Side-chain swaps in a minibinder for AP complex subunit sigma

The target is AP complex subunit sigma: MRFMLLFSRQGKLRLQKWFTSMSDREKKKIIRDMTTMVLARQPRSCNFMQWKDLKIVYKRYASLYFCLGVESQENELLALEIIHRYVELLDKYFGNVCELDIIFNFEKAYFILDEFSLNVSVWLMLPALPVGSWLCA

The starting minibinder is: NRREELYRRVQRGFEQFKRDYQRRFDELERKRDDDDDDDDVDDALQALIRSYLAKRARFNIQMRRALA

Backbone model:
């Protein structure tokens, strides 16, 4: 797992998490390329892409895109489940979470992601909960 | 079932609240991107944030009551 990015439909970055050491130049290129490529995809396109040596897994929840970059040997279906679990944690904490909850409480969204990423194998062993609310449509 | 109807009514109001504030935030963010020195836009953003957080807490209470 290399990075997690959250960005709006307009391409505004809301959250960035880097799981591996990267230069600021590399981070800027990834952010630009991910927002450009993901936002250009047609609706109902596949949730998986290739970018250089990485698998890119993304999912839109209402107005917010969650984009996860993983190594080529990693399971992209597992990566998609990681996105679902993070959204479930956000929803549990905020109650019917939406994009504004993340924007206005980005430090808490960061802390939840840090906690989740340290325990990702444990979280994936828990039963999947239905996401009872969507981020704003 | 009265509980389900109450929940759906509160949920619809909450969805409208979220859409209204998202639209207002997007507009102010666009204006700020066009002119990042506009103090009136910055003041409106701060007011929107304060208003959102206050009303957001009320909806959490309403949703919990509808589920109880």
């Amino acid at each position: 797992m290399r990075f997690m990015l959250l960005f709006s439909r307009q391409g505004k970055l809301r959250l960035q998490k880097w799981f591996t050491s990267m230069s600021d130049r590399e981070k800027k290129k990834i952010i630009r390329d991910m927002t450009t490529m993901v936002l250009a995809r047609q609706p109902r396109s596949c949730n998986f892409m290739q970018w250089k040596d990485l698998k890119i897994v993304y999912k839109r929840y209402a107005s917010l895109y969650f984009c996860l970059g993983v190594e080529s040997q990693e399971n992209e279906l597992l990566a998609l489940e990681i996105i679902h679990r993070y959204v479930e944690l956000l929803d549990k904490y905020f109650g019917n979470v939406c994009e504004l909850d993340i924007i206005f409480n980005f430090e808490k969204a960061y802390f939840i992601l840090d906690e989740f990423s340290l325990n990702v194998s444990v979280w994936l062993m828990l039963p999947a909960l239905p996401v009872g609310s969507w981020l704003c449509a | 079932n009265r509980r389900e109807e109450l929940y759906r009514r509160v949920q619809r109001g909450f969805e409208q609240f979220k859409r209204d504030y998202q639209r207002r935030f997007d507009e102010l963010e666009r204006k700020r991107d066009d002119d990042d020195d506009d103090d009136d836009v910055d003041d409106a953003l701060q007011a929107l944030i304060r208003s959102y957080l206050a009303k957001r807490a009320r909806f959490n209470i309403q949703m919990r009551r509808a589920l109880a």

All structures and effects on binding described here are computed rather than measured, and may be mistaken.

The first design makes the binder swaps p.Gln11Arg and p.Arg56Lys, and it ranks better than the start. Gln11 has no stable partner, whereas Arg11 hydrogen-bonds to the target's Asn96 and Ser133. On helix 2, Lys56 makes fewer backbone hydrogen bonds than arginine but keeps the salt bridge to target Asp101, and binder Asn60 now engages the target loop from Phe94 to Asn96. Either swap could be responsible, and both carry forward into the reference, the best design so far.

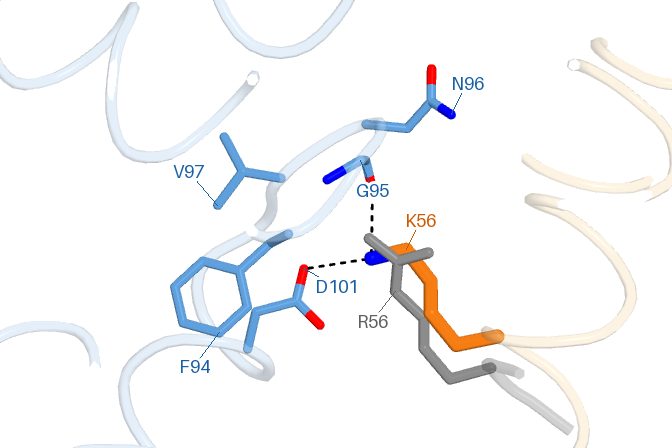
Binder swap p.Arg56Lys, with the old side chain gray, the new one orange and target residues Phe94 to Val97 and Asp101 blue. In every panel, a dashed line is a polar contact in that particular model; a bond that most other predictions lack is treated as absent in the text.

With p.Tyr52Trp on helix 2, predicted binding is about the same. Like tyrosine, tryptophan lies against the target's Cys98, Leu100, Asp101 and Phe104 and hydrogen-bonds to Asp101. The patch seems to have room for a larger ring without rewarding it, and the reference keeps Tyr52.

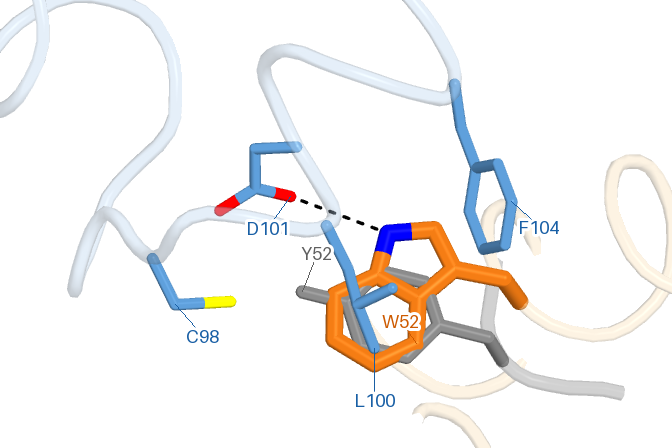
Binder swap p.Tyr52Trp beside target Cys98, Leu100, Asp101 and Phe104.

At the same position, p.Tyr52Leu ranks far worse. The binder can no longer be placed reliably, so there are no new contacts to read. Leucine is hydrophobic but lacks tyrosine's broad, flat ring, which the surface around target Leu100 and Phe104 probably needs.

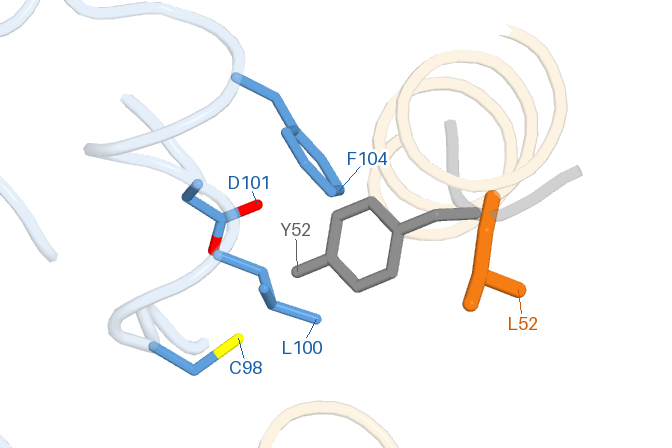
Binder swap p.Tyr52Leu, overlaid on the earlier pose, with target Cys98, Leu100, Asp101 and Phe104.

One residue along, p.Leu53Asn comes out ahead in the prediction. Leucine only grazes target Asn105, while asparagine hydrogen-bonds to it, plausibly a better match for this polar loop residue. Binder Leu48 also settles against target Phe104, although Arg11 loses its packing against target Ser133. This design becomes the reference.

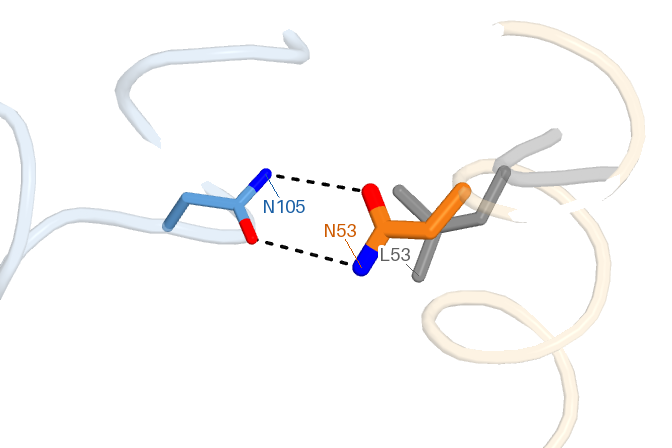
Binder swap p.Leu53Asn next to target Asn105.

Together, p.Lys18Val and p.Ile49Gly are predicted to boost binding. Val18 on helix 1 rests against target Cys98 as lysine does, and Gly49 on helix 2 gives up most of isoleucine's contact with target Phe104. Binder Lys56 trades a backbone hydrogen bond with target Phe94 for one with Asn96. These contacts do not readily explain the gain, and neither swap can be credited alone. Both join the reference.

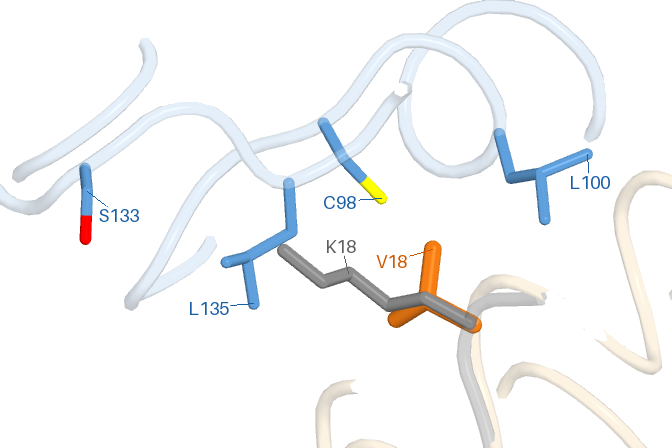
Binder swap p.Lys18Val among target Cys98, Leu100, Ser133 and Leu135.

Combining p.Val18Thr with p.Tyr52Gln makes predicted binding far weaker. No dependable pose remains to show what becomes of the packing against target Cys98, Leu100 and Phe104. Given the leucine result, losing the ring at binder position 52 is the likelier cause, though threonine may contribute.

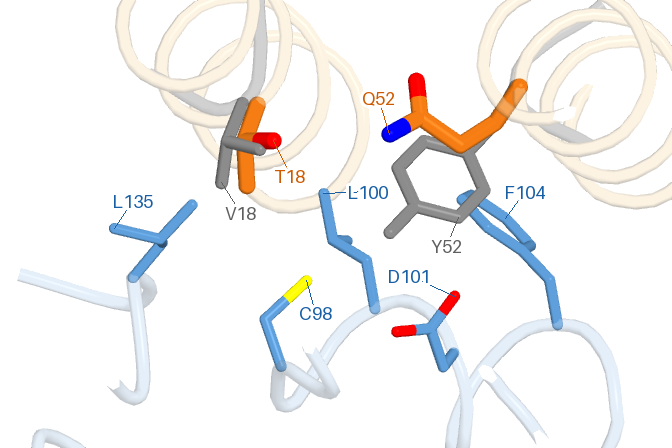
Binder swaps p.Tyr52Gln and p.Val18Thr, overlaid on the earlier pose, with target Cys98, Leu100, Asp101 and Phe104.

The design with p.Gln22Trp and p.Lys56Val falls far behind in the prediction, and its placement is uncertain. In the reference, Gln22 leans on target Leu100, while Lys56 bonds to the backbone of target Gly95 and Asn96 and pairs with Asp101. Valine's short, uncharged side chain cannot make those bonds, and tryptophan may crowd its site, but the effects cannot be separated.

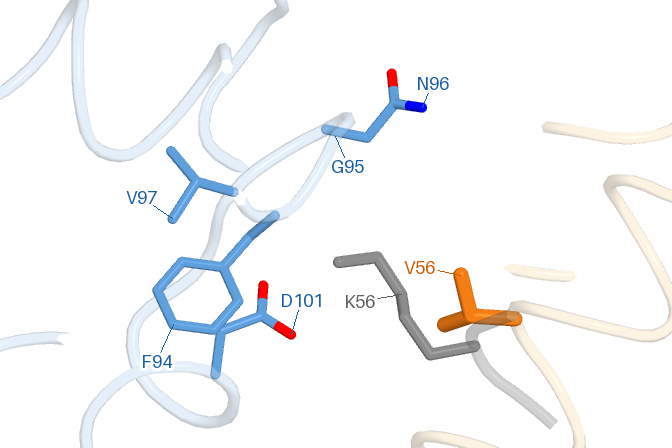
Binder swap p.Lys56Val, overlaid on the earlier pose, with target Phe94 to Val97 and Asp101.

On helix 1, p.Asp33Ile leaves the ranking essentially unchanged. Aspartate's salt bridge to target Lys12 gives way to a glancing contact, and binder Glu29 stops packing against that lysine. The bridge appears dispensable, but the swap brings no gain and is not kept.

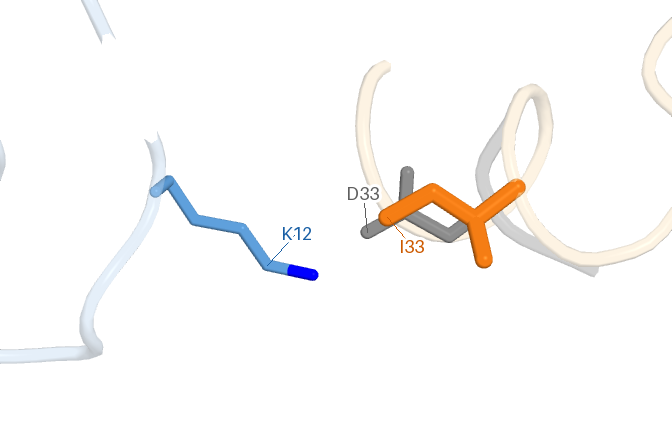
Binder swap p.Asp33Ile near target Lys12.

The pair p.Tyr21Trp and p.Leu48Trp is predicted to diminish binding. Either ring at binder position 21 only brushes target Leu100. Trp48, however, loses leucine's hold on target Phe104, and binder Met63 comes away from target Asn96. The lost packing may explain the decline, though neither swap is tested alone.

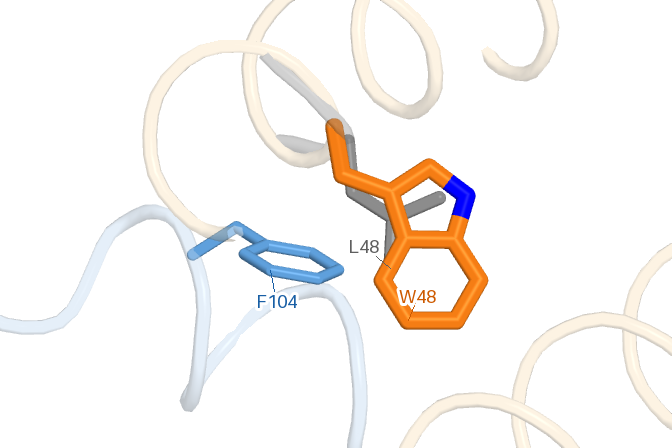
Binder swap p.Leu48Trp with target Phe104.

A design carrying p.Glu15Val and p.Leu48Met ranks level with the reference, which stays as it is. Binder position 15 makes no lasting contact before or after. Methionine, flexible and close to leucine in size, takes over the packing against target Phe104.

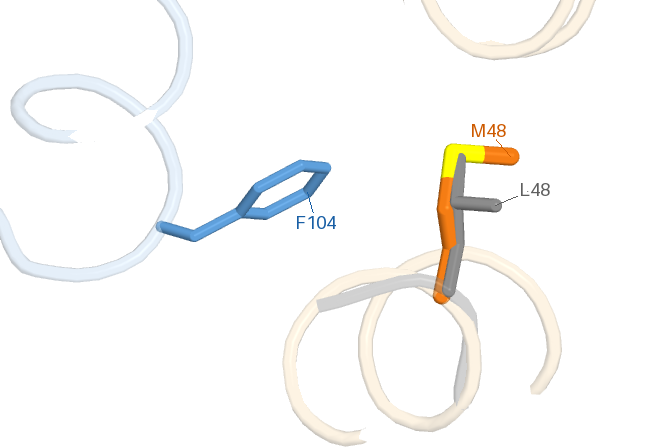
Binder swap p.Leu48Met beside target Phe104.

Predicted binding holds steady with p.Glu15Lys and p.Val18Ile, and neither is retained. Lys15, like glutamate, finds no stable partner. Ile18 only skims target Cys98 and Leu100, where valine sits against Cys98, and binder Arg11 loses its hydrogen bond to target Asn96. Those losses seem to cost little.

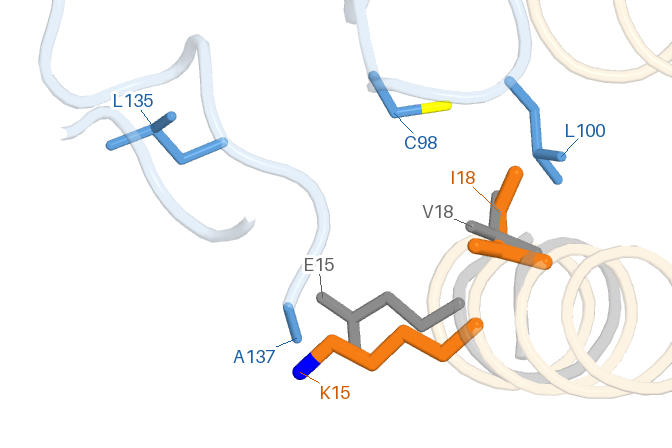
Binder swaps p.Val18Ile and p.Glu15Lys with target Cys98, Leu100, Leu135 and Ala137.

The swaps p.Glu15Met and p.Tyr52Phe come out about even with the reference and are not adopted. Met15 stays out of contact. Phe52 lacks the hydroxyl that bonds to target Asp101, yet still covers Leu100, Asp101 and Phe104 and also reaches Cys98. This suggests that the ring matters more than the hydrogen bond.

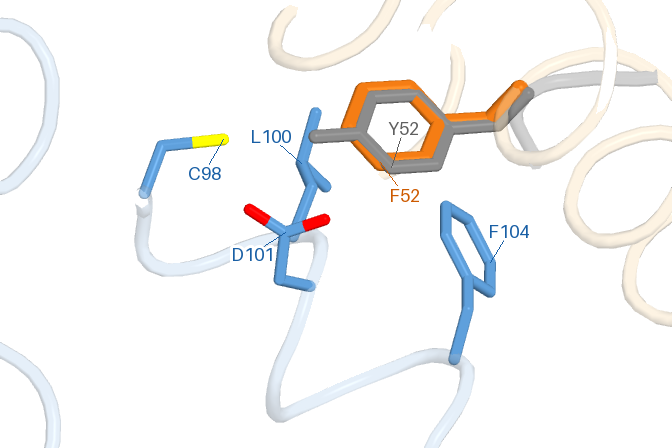
Binder swap p.Tyr52Phe among target Cys98, Leu100, Asp101 and Phe104.

On its own, p.Val18Tyr makes no appreciable difference to the ranking. Tyrosine keeps the contact with target Cys98, adds Leu100, and hydrogen-bonds to the backbone of Glu99 and Leu100. Meanwhile binder Arg11 and Phe14 lose contacts with target Asn96, and binder Gln22 leaves target Leu100. Gains and losses may cancel, and Val18 stays.

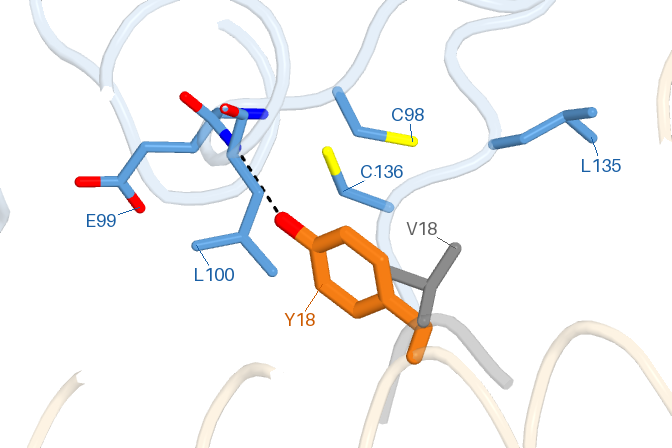
Binder swap p.Val18Tyr with target Cys98, Glu99, Leu100, Leu135 and Cys136.

Shortening an acid on helix 1 with p.Glu29Asp leaves predicted binding much as it was. Glutamate lies along target Lys12 and forms a salt bridge with Arg14, whereas aspartate pairs with Lys12 instead. Either basic partner seems to serve, and the reference keeps Glu29.

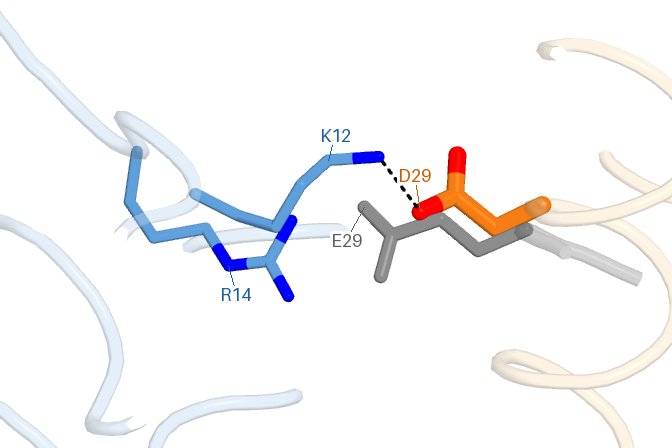
Binder swap p.Glu29Asp near target Lys12 and Arg14.

With p.Asp33Trp and p.Leu48Trp, the design ranks far worse. Trp33 replaces the salt bridge to target Lys12 with packing, and Trp48 this time does contact target Phe104, as leucine does. Since isoleucine at binder position 33 loses the same bridge without penalty, the contacts do not explain the drop. Added bulk at either site is a possible cause.

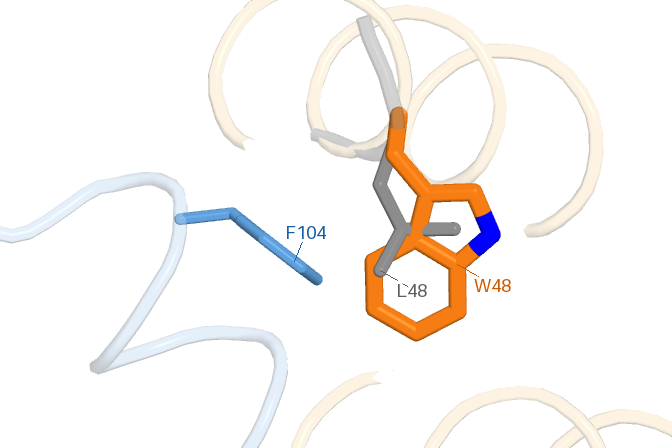
Binder swap p.Leu48Trp alongside target Phe104.

On helix 1, p.Phe14Asn with p.Phe25Tyr gives weaker predicted binding. Asn14 loses phenylalanine's contact with target Asn96. Tyr25 still sits on target Leu100, Ile103 and Phe104, but hydrogen-bonds to target Arg14 instead of packing against it. Binder Glu29 loses its contacts with target Lys12 and Arg14, and binder Arg11 its bond to target Asn96. The new hydroxyl may compete for the target's arginine, but either swap could account for the result.

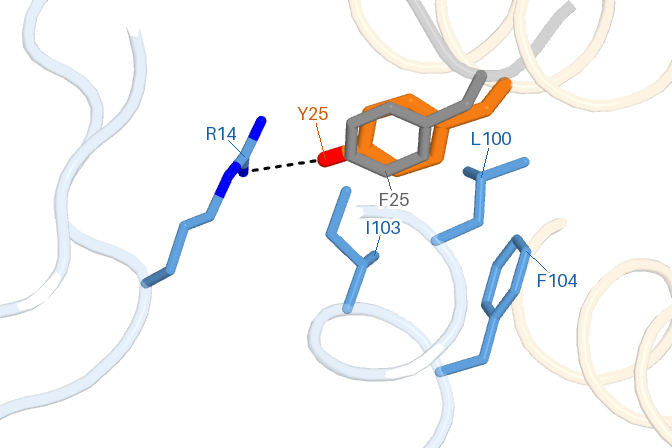
Binder swap p.Phe25Tyr with target Arg14, Leu100, Ile103 and Phe104.

The best design overall carries p.Gln11Arg, p.Lys18Val, p.Ile49Gly, p.Leu53Asn and p.Arg56Lys. It ranks far better than the start, and its interface is predicted with confidence.

Its sequence is: NRREELYRRVRRGFEQFVRDYQRRFDELERKRDDDDDDDDVDDALQALGRSYNAKKARFNIQMRRALA

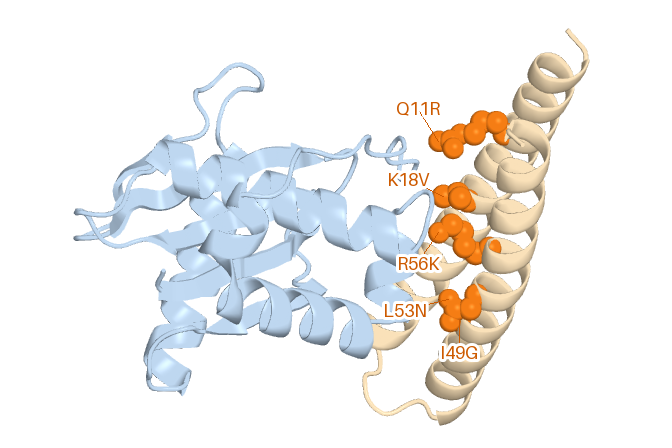
The whole final complex, with the target pale blue, the binder pale orange and side chains that differ from the start as orange spheres.

The predictions favor a binder that covers the target's hydrophobic helical patch of Leu100, Ile103 and Phe104. Binder position 52 calls for an aromatic ring, with tyrosine, phenylalanine and tryptophan about equal. Binder Phe25 covers the same patch, and a medium-sized hydrophobic residue, leucine or methionine, suits position 48.

Beside that patch, the favored side chains are polar. Binder Lys56 pairs with target Asp101 and, with binder Asn60, holds the target's Phe94 to Asn96 loop, while binder Asn53 bonds to target Asn105. The binder's Arg11, Phe14 and Met63 gather around target Asn96. There is more freedom at binder positions 15 and 18, either acid serves at 29, and the salt bridge at 33 appears optional.

The predictions argue most directly against losing the ring at binder position 52. On evidence from paired swaps only, they also disfavor tryptophan at 48 alongside another at 21 or 33, valine at 56 with tryptophan at 22, and asparagine at 14 with tyrosine at 25.